# A nanobody against a bacterial heavy-metal-associated domain

A phenylalanine on the last strand of this bacterial heavy-metal-associated domain marks the site, with a glycine-containing turn on one side and a helix on the other. The binder is a nanobody of 120 residues. All structures and binding effects described here are computed, not measured.

Target sequence: MMIQEKFLVGGMTCSACSAHVQKAVEEQAGVQSVSVNLLTNSMKVEFDQNAVSEKEIIAAVEQEGYSSFRQS

Starting nanobody: EVQLVESGGGLVQPGGSLRLSCTTSTSVSSLVIVGWYRQAPGKQRELVASIFSNGITNYADSMKGRFTISRDNARNTVFLEMNNLTTEDTAVYYCNAIVRIEEYRATQYWGQGTQVTVSS

Computed backbone of the complex, before any changes:
């Protein structure tokens, strides 16, 4: 089931940072699209929740050296 | 709800300095990240600097060397020291915090802003 969720991403200071985050999340199997917004500390992710979990998306961001949480 | 209160803005001449403060209603060490943003008239809000709960700091490229972000955990305050100011630094400066509410969930809060005006 495809869903879209918004995540907070902490520690992005420039376009290179946002590009690293976008690539890392896009490479997760089951992720359809990623839109990273440096100005609002966020990303919107469309993904198949049967193929990838929120925790896996968060872990992918953290592996790049940033913090991430599902936005409540 | 976390409240963020900015202070320290004002009028300063080019070449001058200001120190902005952001006081939080909760412990600064329990915040994931605190950031300073600014918005000049007719422009989009932009990141200035941020500080993580572990003390790591980040700066926008244009602010490097002139601005310093720091925190005082005892006073629940994050500071932005701004030196060698120019008219291009005139803006409303906003504090932003990302606050963890559950293991994998967070929200963010914005302060009301403090005006910085650099004019001769």
């Amino acid at each position: 089931m495809m869903i879209q969720e918004k995540f907070l991403v902490g520690g992005m200071t420039c376009s290179a940072c946002s590009a690293h985050v976008q690539k890392a999340v896009e490479e997760q199997a089951g992720v359809q699209s990623v839109s990273v917004n440096l100005l609002t500390n966020s990303m919107k992710v469309e993904f198949d929740q049967n193929a990838v979990s929120e925790k896996e998306i968060i872990a992918a961001v953290e592996q790049e050296g940033y913090s991430s949480f599902r936005q409540s | 709800e976390v409240q963020l209160v900015e202070s320290g803005g004002g009028l300063v001449q080019p070449g001058g300095s200001l120190r902005l403060s952001c006081t939080t209603s909760t412990s600064v060490s329990s915040l994931v990240i605190v950031g300073w943003y600014r918005q000049a008239p007719g422009k989009q809000r932009e990141l200035v600097a941020s500080i993580f709960s572990n003390g790591i700091t980040n700066y926008a490229d244009s602010m490097k060397g002139r601005f310093t972000i720091s925190r005082d955990n005892a006073r629940n305050t994050v500071f932005l020291e701004m030196n060698n100011l120019t008219t291009e630094d005139t803006a409303v400066y906003y504090c932003n915090a990302i606050v963890r509410i559950e293991e994998y969930r967070a929200t963010q809060y914005w302060g009301q802003g403090t005006q910085v005006t650099v004019s001769s």

Numbering runs sequentially along each chain, without an antibody scheme. The phenylalanine is the target's F69, and the nanobody starts with V32, R100 and A106 against it. Each design alters the nanobody and is compared with the baseline, the best design up to that point.

## The helix and the face of the sheet

N58->K + Y104->I scores above the starting design. In CDR2, N58 only brushes the target's G11 and T13, whereas the longer lysine hydrogen-bonds to the backbone of target G65. In CDR3, I104 keeps the tyrosine's contacts with target K55 and I58 and its backbone hydrogen bond to R70, and adds E54 on the helix. The nanobody's E103 also gains a salt bridge to target K55, and its I98 reaches F69. Both changes enter the baseline, and neither can be credited alone.

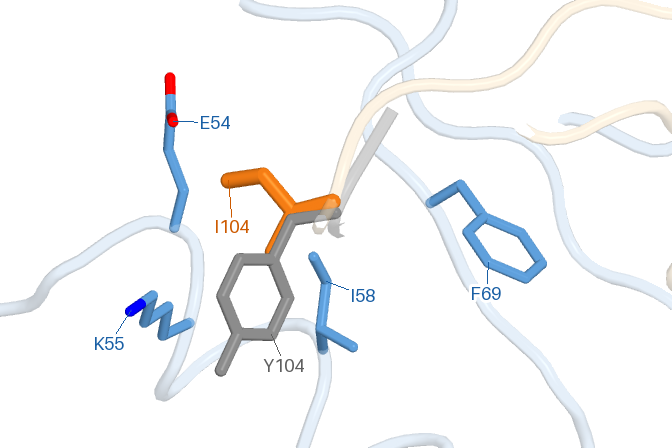
Y104->I beside target E54, K55, I58 and F69, with the old side chain gray, the new one orange and target residues blue. Only one of the repeated predictions is pictured each time, with dashes for its possible hydrogen bonds; the text follows the consensus of the predictions, so the two can differ.

N96->E is disfavored by the calculation. Either side chain at this CDR3 position just grazes target N41, but the nanobody's Q108 loses its hydrogen bond to N41, and its I98 shifts from F69 to L8. A carboxylate may unsettle this cluster of neutral amides.

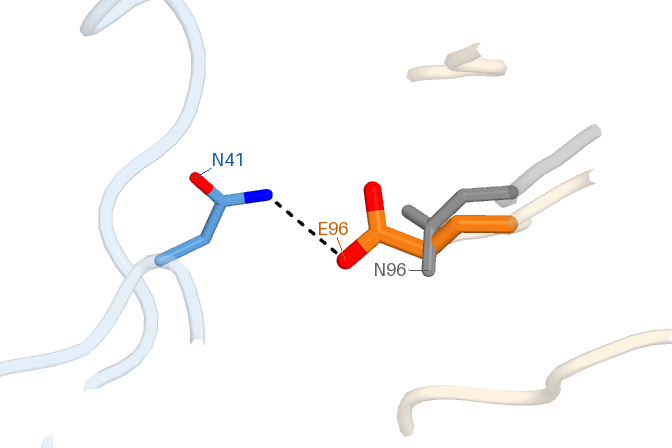
N96->E near target N41.

I98->K scores far below the baseline. The CDR3 isoleucine rests on target F69, while the lysine design cannot be placed reliably on the target. The likely cost is burying a charge against a nonpolar surface.

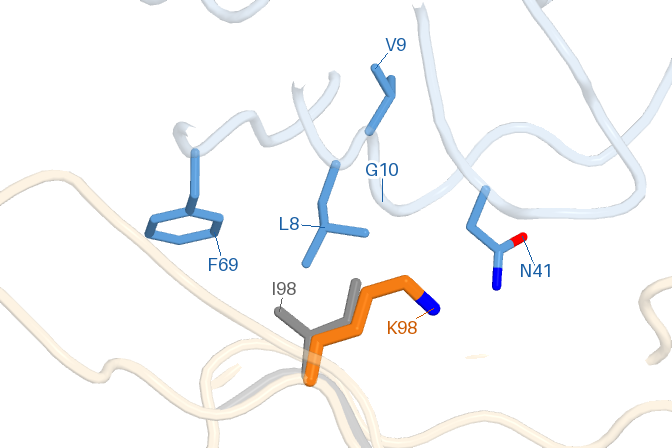
I98->K laid onto the earlier design's pose, with target L8, V9, G10, N41 and F69.

## The glycine turn and the C-terminus

F52->Y comes out level with the baseline and is not kept. This CDR2 ring lightly touches target G11 and S67. Tyrosine adds a glancing contact with G10, but its hydroxyl gains no hydrogen bond to the target.

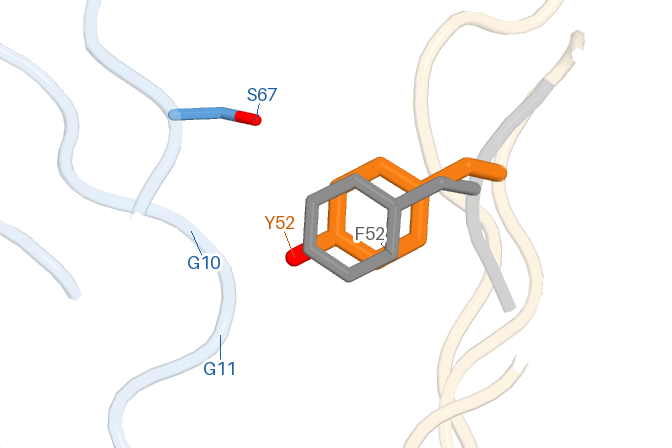
F52->Y near target G10, G11 and S67.

I101->H also leaves the standing essentially unchanged. The histidine in CDR3 sits more firmly against the target's terminal S72, while the nanobody's R105 lets go of it. Small gains elsewhere bring no net benefit, and isoleucine stays.

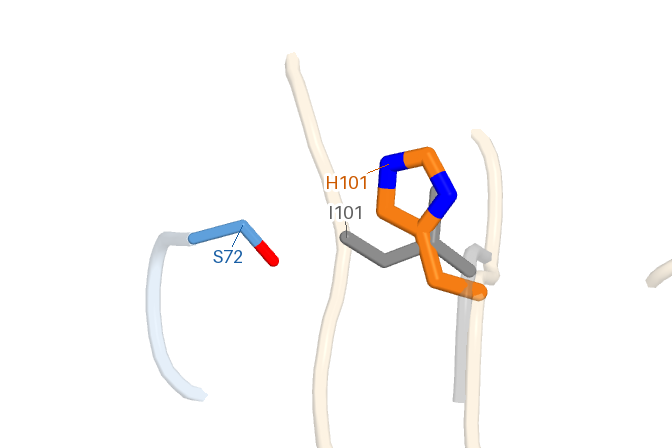
I101->H beside target S72.

With F52->W, the calculation again shows no real preference. The larger ring lies against target G11, Y66 and S67, and the nanobody's R105 loses S72. Position 52 seems to accept any of these aromatics without rewarding extra size, so phenylalanine remains.

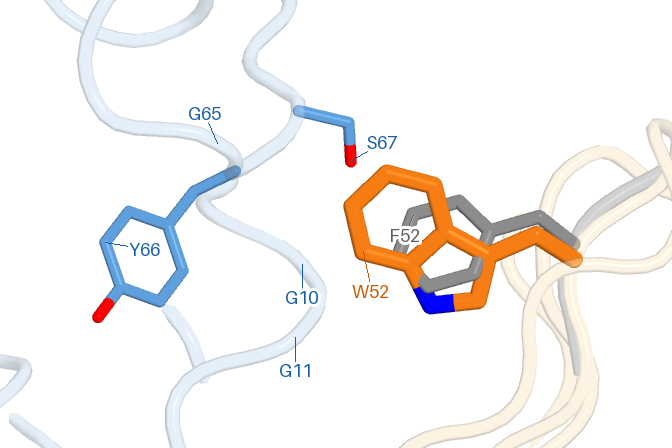
F52->W with target G10, G11, G65, Y66 and S67.

I33->V is favored by the calculation and joins the baseline. Removing one carbon from this CDR1 residue loosens its own contact with target G10, but the nanobody's F52 now settles onto G10, G11 and S67. The smaller side chain probably makes room for the ring to approach the turn, where glycines leave the backbone exposed. The gain comes although I98 loses target F69 and R105 loses target S72.

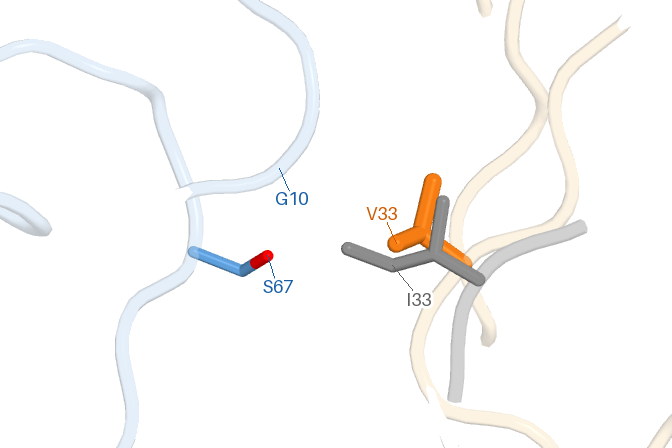
I33->V near target G10 and S67.

## CDR3 along the target's last strand

T107->Y scores below the baseline. Threonine skims target L8 and S72, whereas tyrosine leans on S72 alone, and the nanobody's Q108 draws closer to target N41. These contacts do not explain the drop.

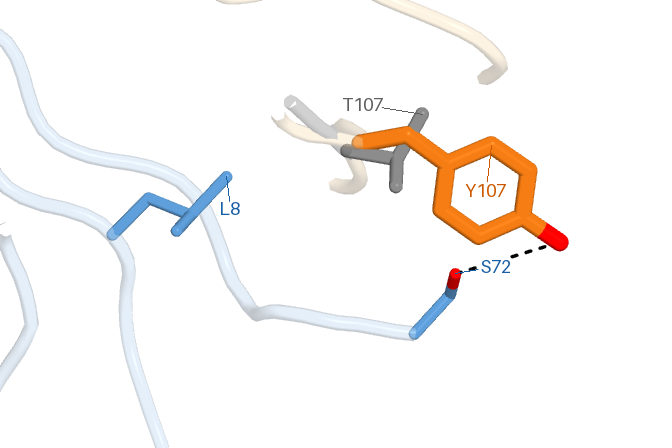
T107->Y with target L8 and S72.

A106->Y is strongly disfavored. The alanine lies against target F69 while its backbone hydrogen-bonds to R70 and S72, and with tyrosine no trustworthy complex emerges. Backbone pairing holds the chains close, so there is probably no room for a ring.

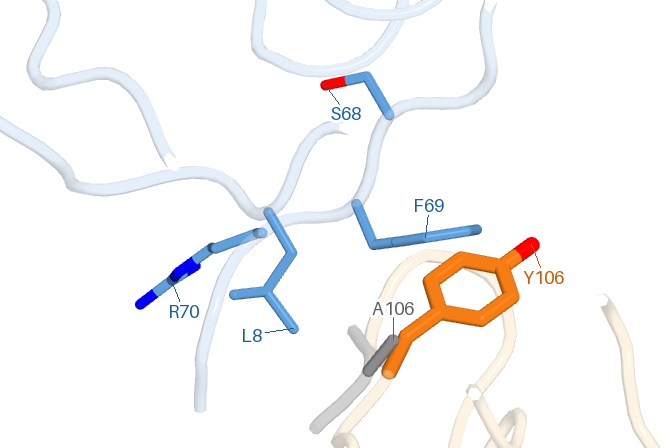
A106->Y with target L8, S68, F69 and R70.

I98->F scores far above the baseline and is carried forward. Isoleucine by now contacts only target L8, but phenylalanine spreads across L8, V9, G10, N41 and F69. The nanobody's R100 gives up F69, evidently an affordable loss. Together with the lysine result, this suggests a nonpolar patch that a broad, uncharged ring fills better than isoleucine does.

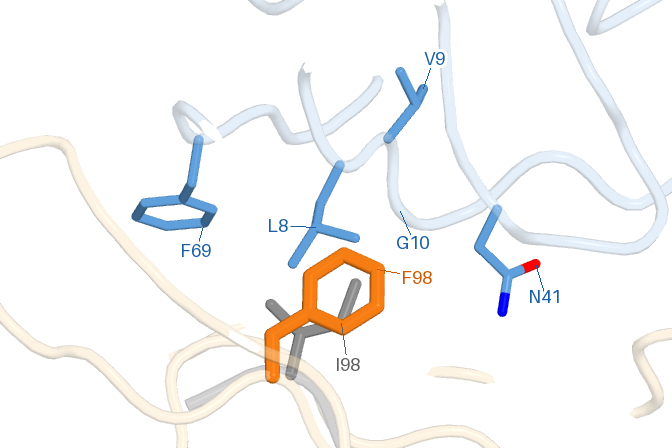
I98->F among target L8, V9, G10, N41 and F69.

## CDR2 and the surroundings of F69

Y59->N makes no appreciable difference and is not adopted. Both CDR2 side chains have only a marginal contact with target T13, which the nanobody's A60 now meets as well. This position appears peripheral.

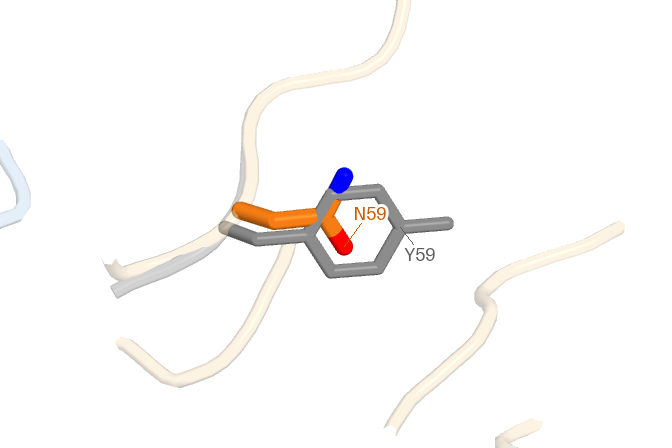
Y59->N, with no target residue close enough to be drawn.

S50->L falls far below the baseline. Leucine presses on target G11, which the CDR2 serine merely skims, but the nanobody's F52 loses Y66 and S67. As at position 33, bulk near the turn seems to interfere with the seating of that ring.

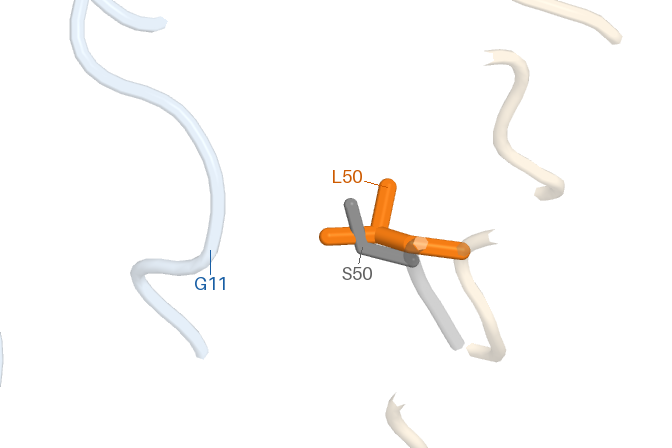
S50->L beside target G11.

R105->K scores about the same as the baseline, so arginine stays. Both CDR3 side chains lie against target R70, and lysine also reaches S72. The swap leaves two positive charges close together, so it does not test whether that pairing is costly.

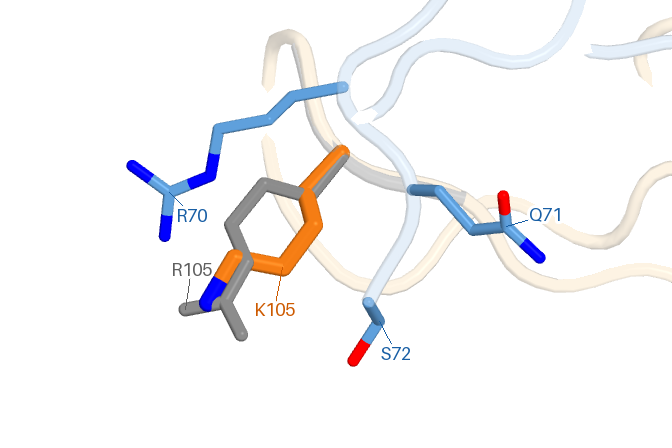
R105->K with target R70, Q71 and S72.

The calculation strongly disfavors V33->S + Q108->L, and offers no dependable binding geometry for it. In the baseline, V33 lightly contacts target G10, S67 and F69, while Q108 rests on L8 and hydrogen-bonds to N41 and the backbone of T40. Leucine's side chain cannot make such bonds, and serine offers less nonpolar surface. Either change, or both, could be responsible.

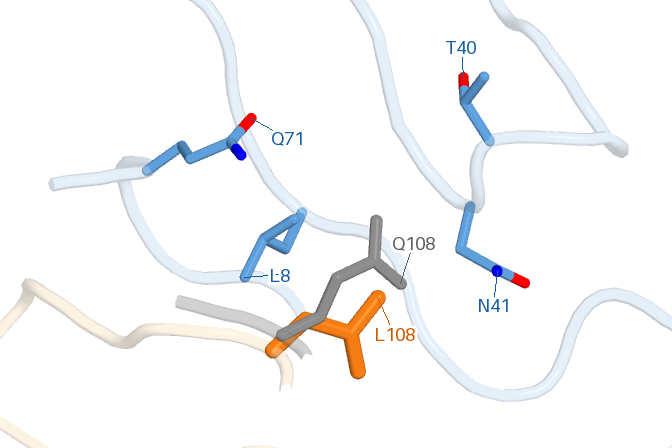
Q108->L with target L8, T40, N41 and Q71.

V32->W scores far below the baseline. Both CDR1 side chains contact target F69, so the contacts give no explanation, though crowding by the much larger tryptophan is plausible.

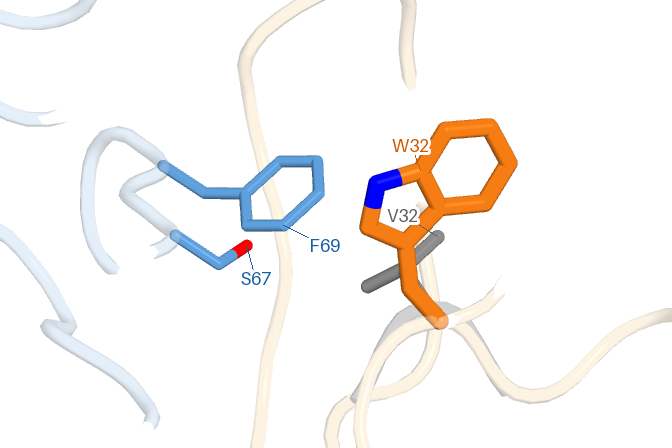
V32->W near target S67 and F69.

A106->Y, now made with F98 present, is again strongly disfavored. Alanine still touches target F69 and pairs its backbone with R70 and S72, and the tyrosine design again has no reliable placement. The apparent lack of space persists in this background.

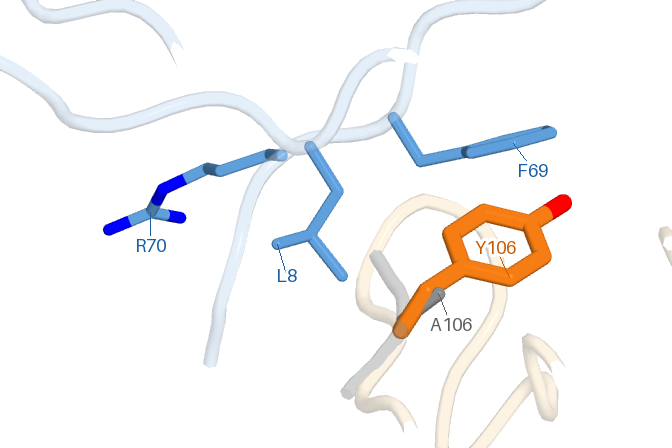
A106->Y with target L8, F69 and R70.

## What this target wants

The best design carries I33->V + N58->K + I98->F + Y104->I. It scores far above the start, and its interface is predicted with confidence.

Final nanobody: EVQLVESGGGLVQPGGSLRLSCTTSTSVSSLVVVGWYRQAPGKQRELVASIFSNGITKYADSMKGRFTISRDNARNTVFLEMNNLTTEDTAVYYCNAFVRIEEIRATQYWGQGTQVTVSS

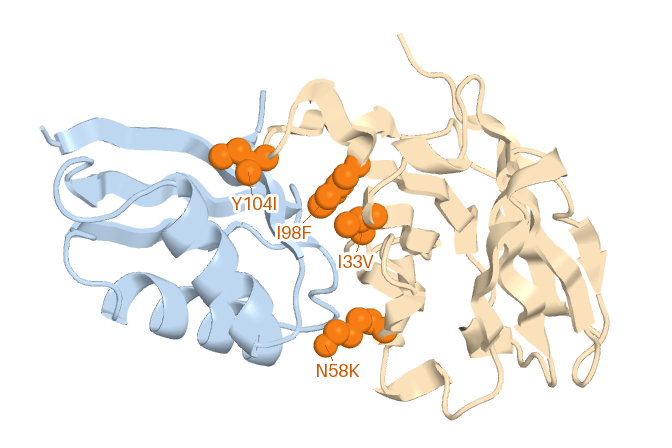
The whole final complex, target pale blue and nanobody pale orange, with side chains that differ from the start as orange spheres.

The predictions favor a nonpolar center, with phenylalanine at nanobody position 98 spanning the target surface from L8 and G10 to F69. Beside it they prefer compact side chains: valine at 32 and alanine at 106. The backbones of nanobody residues 104 and 106 hydrogen-bond to the target's C-terminal stretch.

At the glycine turn, they favor a modest valine at 33 and a small serine at 50, apparently leaving space for the aromatic at 52. On the target's helix, the nanobody's I104 supplies nonpolar contact and E103 pairs with K55, while its K58 reaches the backbone of target G65. I104 and K58 are supported only as a pair. Around target N41, the modelled interface uses the nanobody's neutral polar groups, Y37 and Q108, and asparagine is preferred to glutamate at 96.

The changes to avoid, by these predictions, are lysine at 98, glutamate at 96, bulk at 32, 50, 106 or 107, and serine at 33 combined with leucine at 108. The substitutions tried at 52, 59, 101 and 105 are tolerated but bring no predicted gain in binding.